# Side-chain replacements in a minibinder against an Enterococcus glyoxalase family protein

The starting design was a 70-residue minibinder that laid two helices against a glyoxalase family protein from Enterococcus.

Target sequence: MNHIEIYVANLANTVQFYHWLLVCNLEFELDTHWVNGVTFRQGDCYLVFVEVAKEKQSMGYNRTHIGLNHLAFWATSRLKVDQIHDQLTIMNPTTLLYDQLYPFAGGQNQYAVYFEDPDRIKLEVVAV

Starting binder: SRRLRELIEYLEEMIEKLEETLEELEKAAKEGDEEEREEYEFMADVVENEIKLYEALLEKAREKMEAEEQ

The predicted pose of the binder on its target:
């Protein structure tokens, strides 16, 4: 996979969240930026976030409609999954999904945390 | 709890790393041309906001640990 591009409501909020998630926790780097967009990279794969005009935001994102249900990222270890979960529990507990099933909401062999980004896009961070 | 103490140590280490990164970015912004300065200033602003986020996390984690020790 080369890249995914995602439209967002507020670039500043998106940058703060994904810099925390991807750069501080998952070994991505902040790649490039421009007036309404940013790119985060891990190796040959990158994510593009673009803020859309306010008049395009009224529909919002809904993961139960046709389209993207969620994104999943590899963590380097189960310890990292726990660290992300602990940080979310303290900072943004209402963004956690399926937390009563943590860390096996995705199955017995998938050690994972599920949560929402600022636009309510569902995310998963998983280790073996 | 042990898990909470380990989290606090991790948060302290992350803040130290981010502060070092911020100093490097601020130095690079002063030494660069106008285009390089703008890029490094953007990156420094992002890192500054992350330091504030981690400082808030650390404060809350310490408060939670103090409550558990009652």
């Amino acid at each position: 996979m080369n890249h995914i591009e995602i439209y967002v409501a507020n670039l500043a909020n998106t940058v703060q969240f994904y810099h925390w998630l991807l750069v501080c926790n998952l070994e991505f780097e902040l790649d490039t930026h421009w007036v309404n967009g940013v790119t985060f990279r891990q190796g040959d794969c990158y994510l593009v976030f673009v803020e859309v005009a306010k008049e395009k935001q009224s529909m919002g994102y809904n993961r139960t409609h046709i389209g993207l249900n969620h994104l999943a990222f590899w963590a380097t270890s189960r310890l990292k999954v726990d660290q992300i979960h602990d940080q979310l529990t303290i900072m943004n507990p209402t963004t956690l999904l399926y937390d009563q099933l943590y860390p096996f909401a995705g199955g017995q062999n998938q050690y994972a945390v599920y949560f929402e980004d600022p636009d309510r896009i569902k995310l998963e961070v998983v280790a073996v | 709890s042990r898990r909470l103490r380990e989290l606090i140590e991790y948060l302290e280490e992350m803040i130290e790393k981010l502060e070092e990164t911020l100093e490097e970015l601020e130095k690079a912004a002063k030494e660069g041309d106008e285009e390089e300065r703008e890029e490094y200033e953007f990156m420094a602003d992002v890192v500054e906001n992350e330091i504030k986020l981690y400082e808030a996390l650390l404060e809350k984690a310490r408060e939670k640990m103090e409550a558990e020790e009652q």

Every verdict on binding came from a computed interface, so neither structures nor outcomes were measured.

On the binder's first helix, R3 formed salt bridges with target D82 and D86. Its second helix ran from the target's strand residues L30 and H33, across helical H19 and W20, to I90 and M91.

## R to H at position 3, L to I at 18, L to V at 57

In a phrase, this mutant's predicted binding was far worse. Binder H3 hydrogen-bonded to target D86 but lost both salt bridges, and the shorter V57 no longer reached target Q87. Position 18 still only grazed target C24. No replacement could be blamed individually.

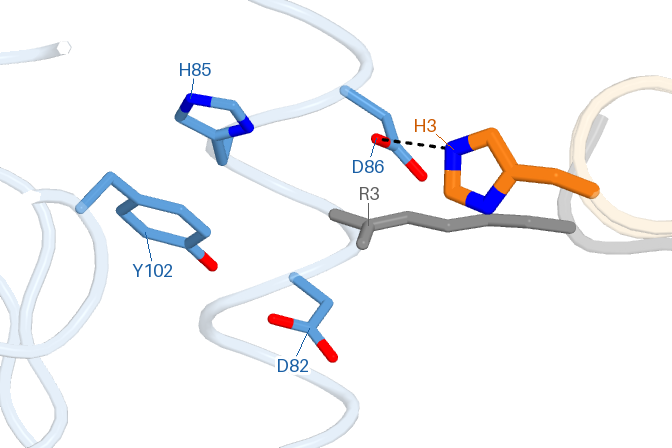
R to H at position 3, with the old side chain gray, the new one orange, and target D82, H85, D86 and Y102 blue. Dashes in these pictures mark polar contacts in a single prediction; the text goes by what most predictions agree on, which may be fewer bonds.

## F to Y at position 42, M to F at 43

Against the starting design, this mutant won on predicted affinity and became the current lead. Binder Y42 kept target H33 but released L30, while F43 settled against target L30 and T32, where methionine had made no lasting contact. The added ring plausibly covered the strand better, although neither replacement was tested alone.

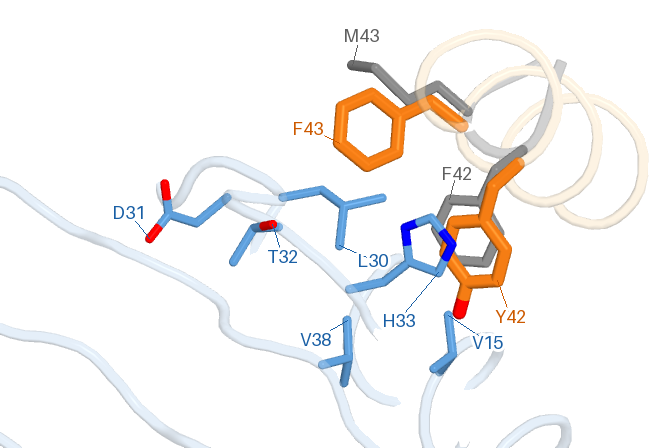
F to Y at position 42 and M to F at 43, near target L30, T32 and H33.

## L to M at position 57

On this prediction, L to M at position 57 made binding stronger, and it was carried forward. This second-helix residue retained target Q87 and M91 and exchanged I90 for W20. Methionine's longer, flexible chain probably suited the largely nonpolar space between the target helices.

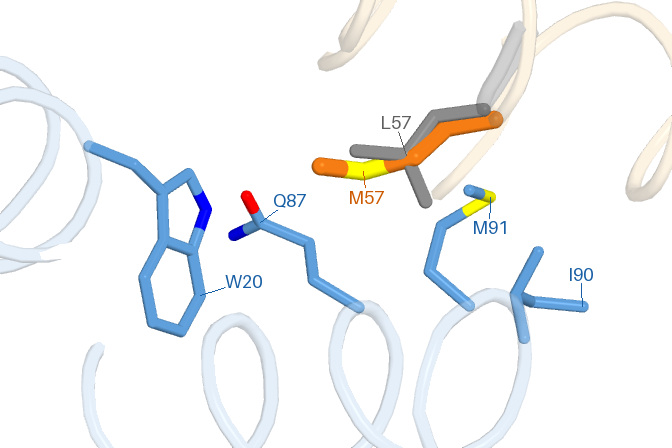
L to M at position 57, among target W20, Q87, I90 and M91.

## R to L at position 3, Y to N at 10, Y to Q at 42

This mutant's modelled binding fell far short of the current lead's. Previously, R3 had paired with target acids, Y10 had hydrogen-bonded to target N25 and K80, and Y42 had rested on target H33. The mutant could not be placed reliably, leaving the cause unresolved.

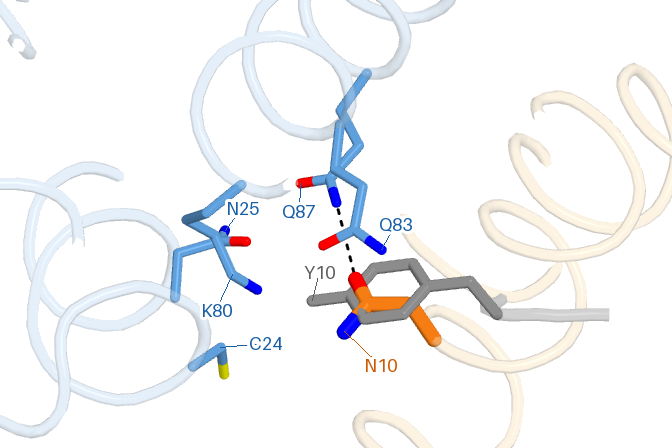
Y to N at position 10, near target N25, K80 and Q83.

## K to Q at position 27

With K to Q at position 27, the binder's predicted grip stayed about the same. Neither side chain engaged the target steadily from this first-helix site, and the replacement was not kept.

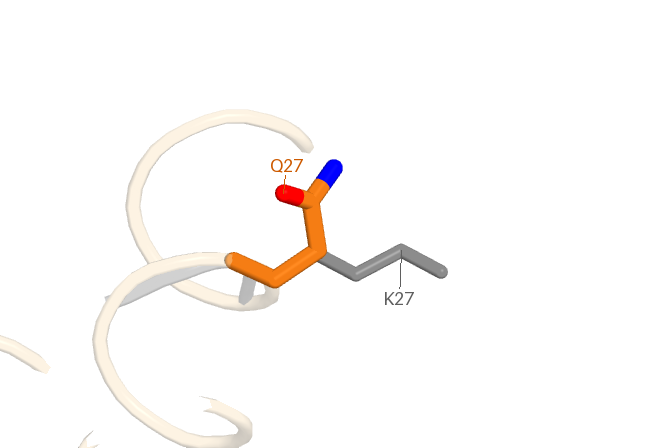
K to Q at position 27, with no target residue close enough to draw.

## Y to Q at position 42, M to L at 57, K to L at 60

Put briefly, predicted binding was far worse. Binder Q42 scarcely reached target H33, L57 lost target W20, and L60 lost target M91. Binder E39 also lost its hydrogen bonds to target T32 and H33. Reversing the favorable methionine probably contributed, but contacts thinned at both ends of the second helix.

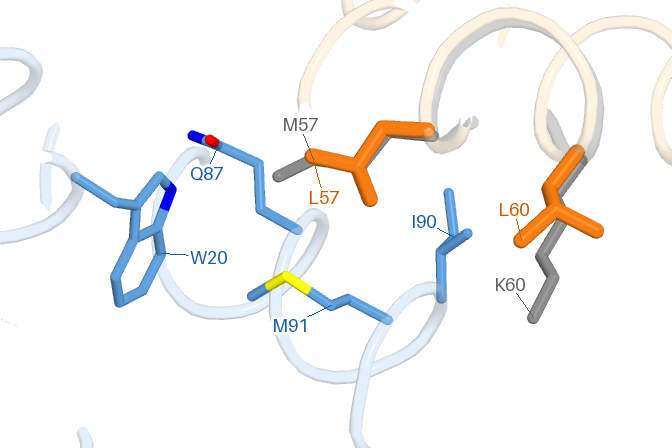
M to L at position 57 and K to L at 60, near target W20, I90 and M91.

## L to D at position 18, Y to L at 42

Against the current lead, this mutant lost heavily on predicted affinity. Binder L42 still met target H33, but E39's hydrogen bonds to the strand vanished, and D18 lost leucine's marginal contact with target C24. Aspartate, charged and poor at forming helices, may have unsettled the binder's first helix.

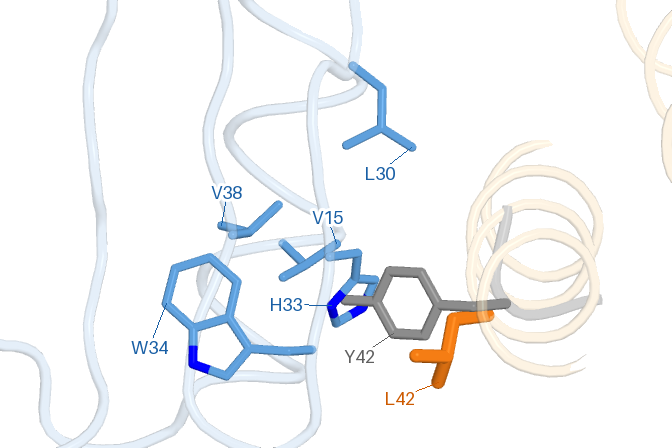
Y to L at position 42, near target V15, L30 and H33.

## V to A at position 46, L to F at 53, M to E at 57

As modelled, these replacements made binding far weaker, and no dependable pose emerged. Binder V46 had covered target V15, H19 and L30, while L53 and M57 had both met target W20. Shrinking one side chain, enlarging another and charging the third plausibly spoiled this hydrophobic fit.

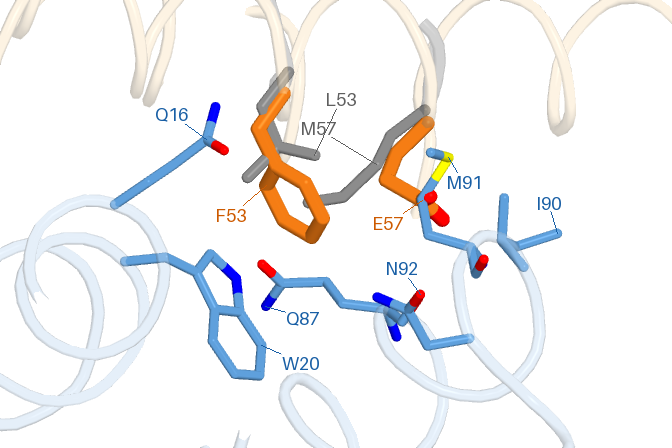
M to E at position 57 and L to F at 53, laid onto the earlier design's pose near target W20, Q87 and M91.

## K to A at position 52

The predicted binding of this mutant paralleled the current lead's. Although on the second helix, position 52 made no persistent target contact as either residue, and lysine stayed.

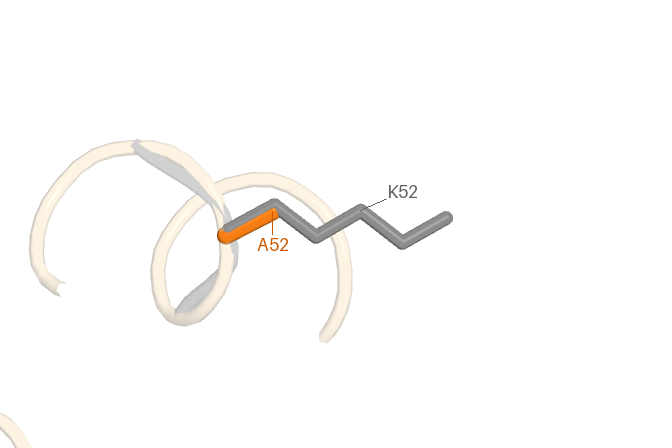
K to A at position 52, with no target residue near enough to show.

## Y to L at position 10, E to S at 50, K to R at 60

With these replacements present, the binder's predicted hold tightened, and all three entered the current lead. Binder L10 kept target Q83 while giving up tyrosine's hydrogen bonds. Binder E50 had lain against target Q16, H19 and W20; the smaller S50 hydrogen-bonded to H19. Binder R60 added a hydrogen bond to the backbone of target I90. The new bonds, or removing a charge beside target W20, may have helped, but their shares were inseparable.

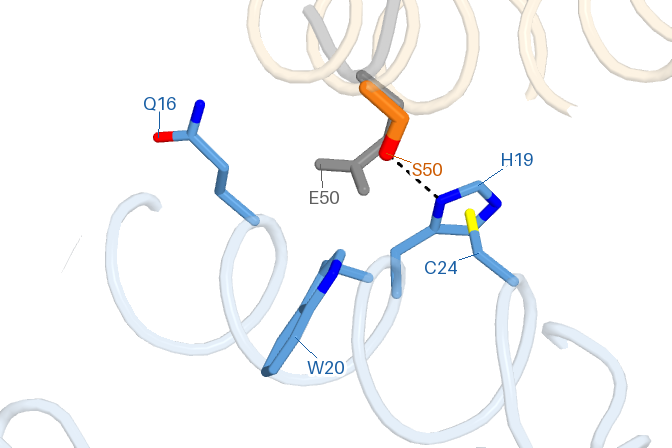
E to S at position 50, near target Q16, H19, W20 and C24.

## E to L at position 38, E to H at 39, Y to W at 42

In a word, the predicted effect was neutral, and the current lead stood. The larger W42 spread over target V15, L30 and H33, but H39 lost glutamate's hydrogen bonds to the strand, and L38 made no steady contact. Gains and losses may have cancelled.

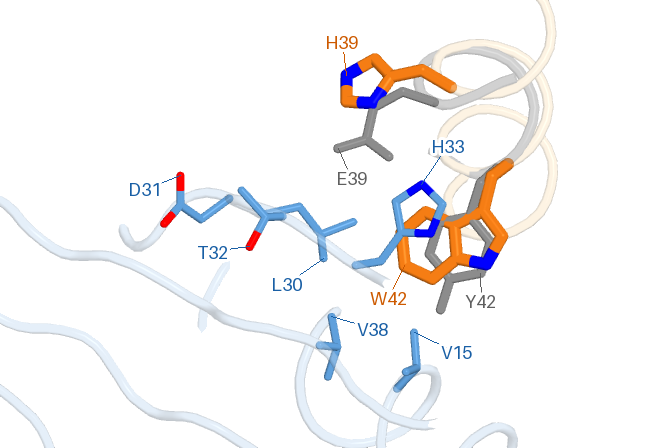
Y to W at position 42 and E to H at 39, near target V15, L30, T32 and H33.

## Y to T at position 42, Y to V at 54

Against the current lead, this mutant roughly tied on predicted affinity and was not adopted. Binder T42 still met target H33, but V54 lost tyrosine's hydrogen bonds to target W20, N25 and Q87. New contacts, including binder L11 against target Q87, perhaps compensated, though they did not fully explain the tolerance.

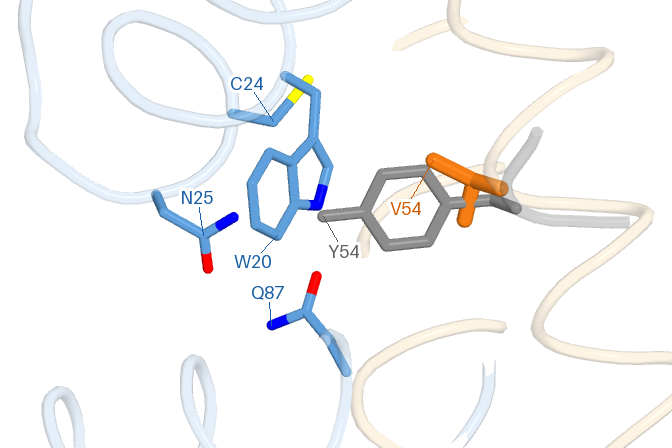
Y to V at position 54, near target W20, C24, N25 and Q87.

## L to M at position 18, V to P at 47, L to A at 53

On this prediction, binding became far weaker, with no trustworthy placement. Binder L18 had touched target C24, V47 had grazed target H19, and L53 had covered target W20 and M91. Proline may have distorted the second helix while alanine removed hydrophobic bulk.

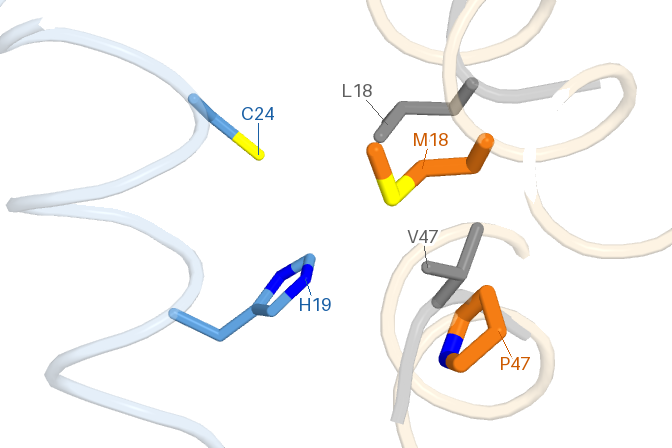
L to M at position 18 and V to P at 47, near target H19 and C24.

## M to F at position 14, Y to R at 42, V to A at 47

This mutant's computed binding greatly underperformed the current lead's. In a shifted pose, R42 left target H33 for a salt bridge with target E51, F14 reached target Q87 as well as C24, and A47 had no steady partner. Binder R3 lost its bridge to target D82, suggesting that the new contacts came at the expense of the original fit.

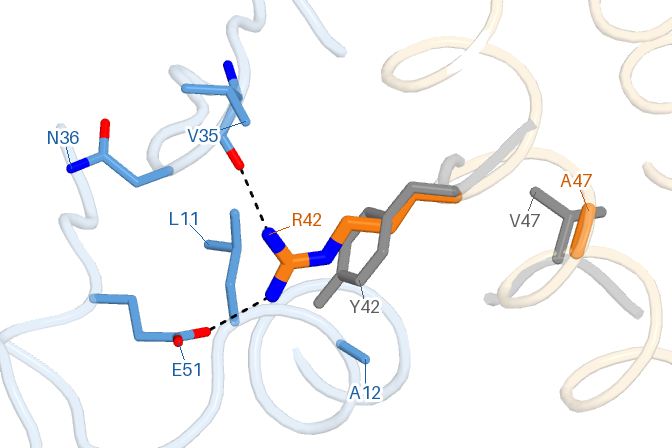
Y to R at position 42 and V to A at 47, with the old binder laid onto the new pose near target L11, V35 and E51.

## M to I at position 14, E to R at 39, Y to W at 54

Given these replacements, the binder's predicted hold loosened sharply. The pose again moved: W54 lay against target W20 and M91 without tyrosine's hydrogen bonds, I14 added target Q87, and R39 bonded only to the backbone of target T32. Since valine had been tolerated at 54, excess bulk seemed likelier than lost bonds there, though the other replacements could have been responsible.

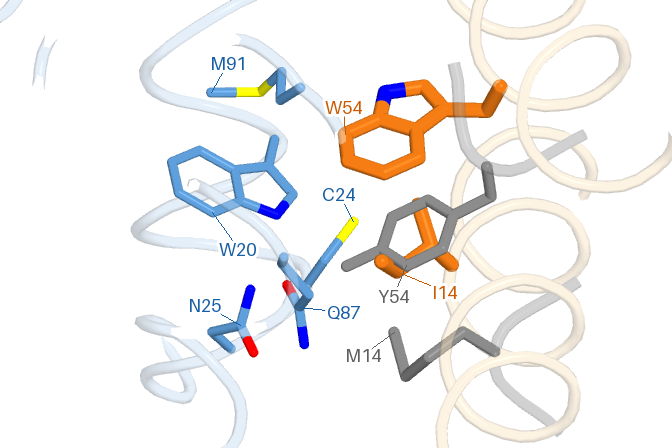
Y to W at position 54 and M to I at 14, near target W20, C24, Q87 and M91.

## R to K at position 3, A to V at 61

In short, predicted binding was about the same, and neither replacement was kept. Binder K3 lost the salt bridges to target D82 and D86, while V61 settled against target I90. Either the exchange balanced or those bridges contributed little.

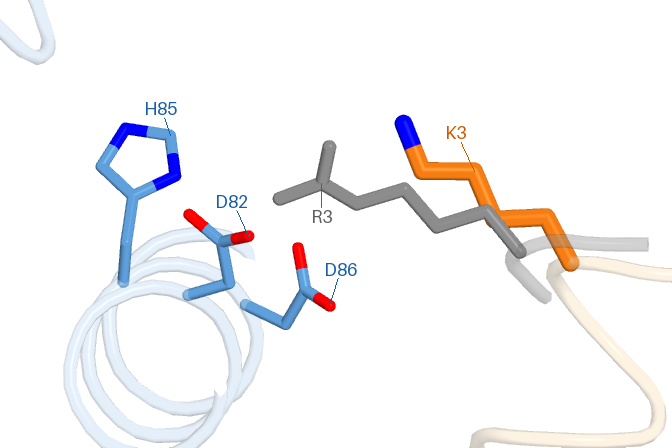
R to K at position 3, near target D82, H85 and D86.

## The final design and the target's preferences

The best design was the mutant that added L10, S50 and R60 to the earlier Y42, F43 and M57. Its interface was modelled confidently, and its predicted binding was far better than the starting design's.

Final binder: SRRLRELIELLEEMIEKLEETLEELEKAAKEGDEEEREEYEYFADVVENSIKLYEAMLERAREKMEAEEQ

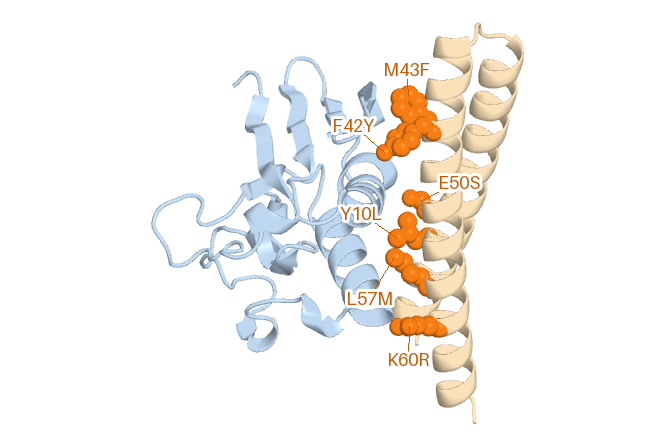
The final complex, with the target pale blue, the binder pale orange, and side chains that differ from the start as orange spheres.

The predictions favored an interface carried mainly by the binder's second helix, with nonpolar F43 and V46 over target L30, and L53 and M57 against target W20 and M91. Only flexible methionine at 57 showed a benefit in isolation. Small, polar S50 beside target H19 and long R60 at the backbone of target I90 were favored jointly with L10. On the first helix, nonpolar M14 and L18 bordered target C24.

Binder position 42 accepted tyrosine, tryptophan or threonine against target H33, and the polar contacts of binder R3, E39 and Y54 were dispensable in some combinations. On evidence from combined replacements only, the predictions disfavored acidic residues at 18 or 57, glutamine or arginine at 42, alanine at 46 or 53, tryptophan at 54, and proline within the second helix.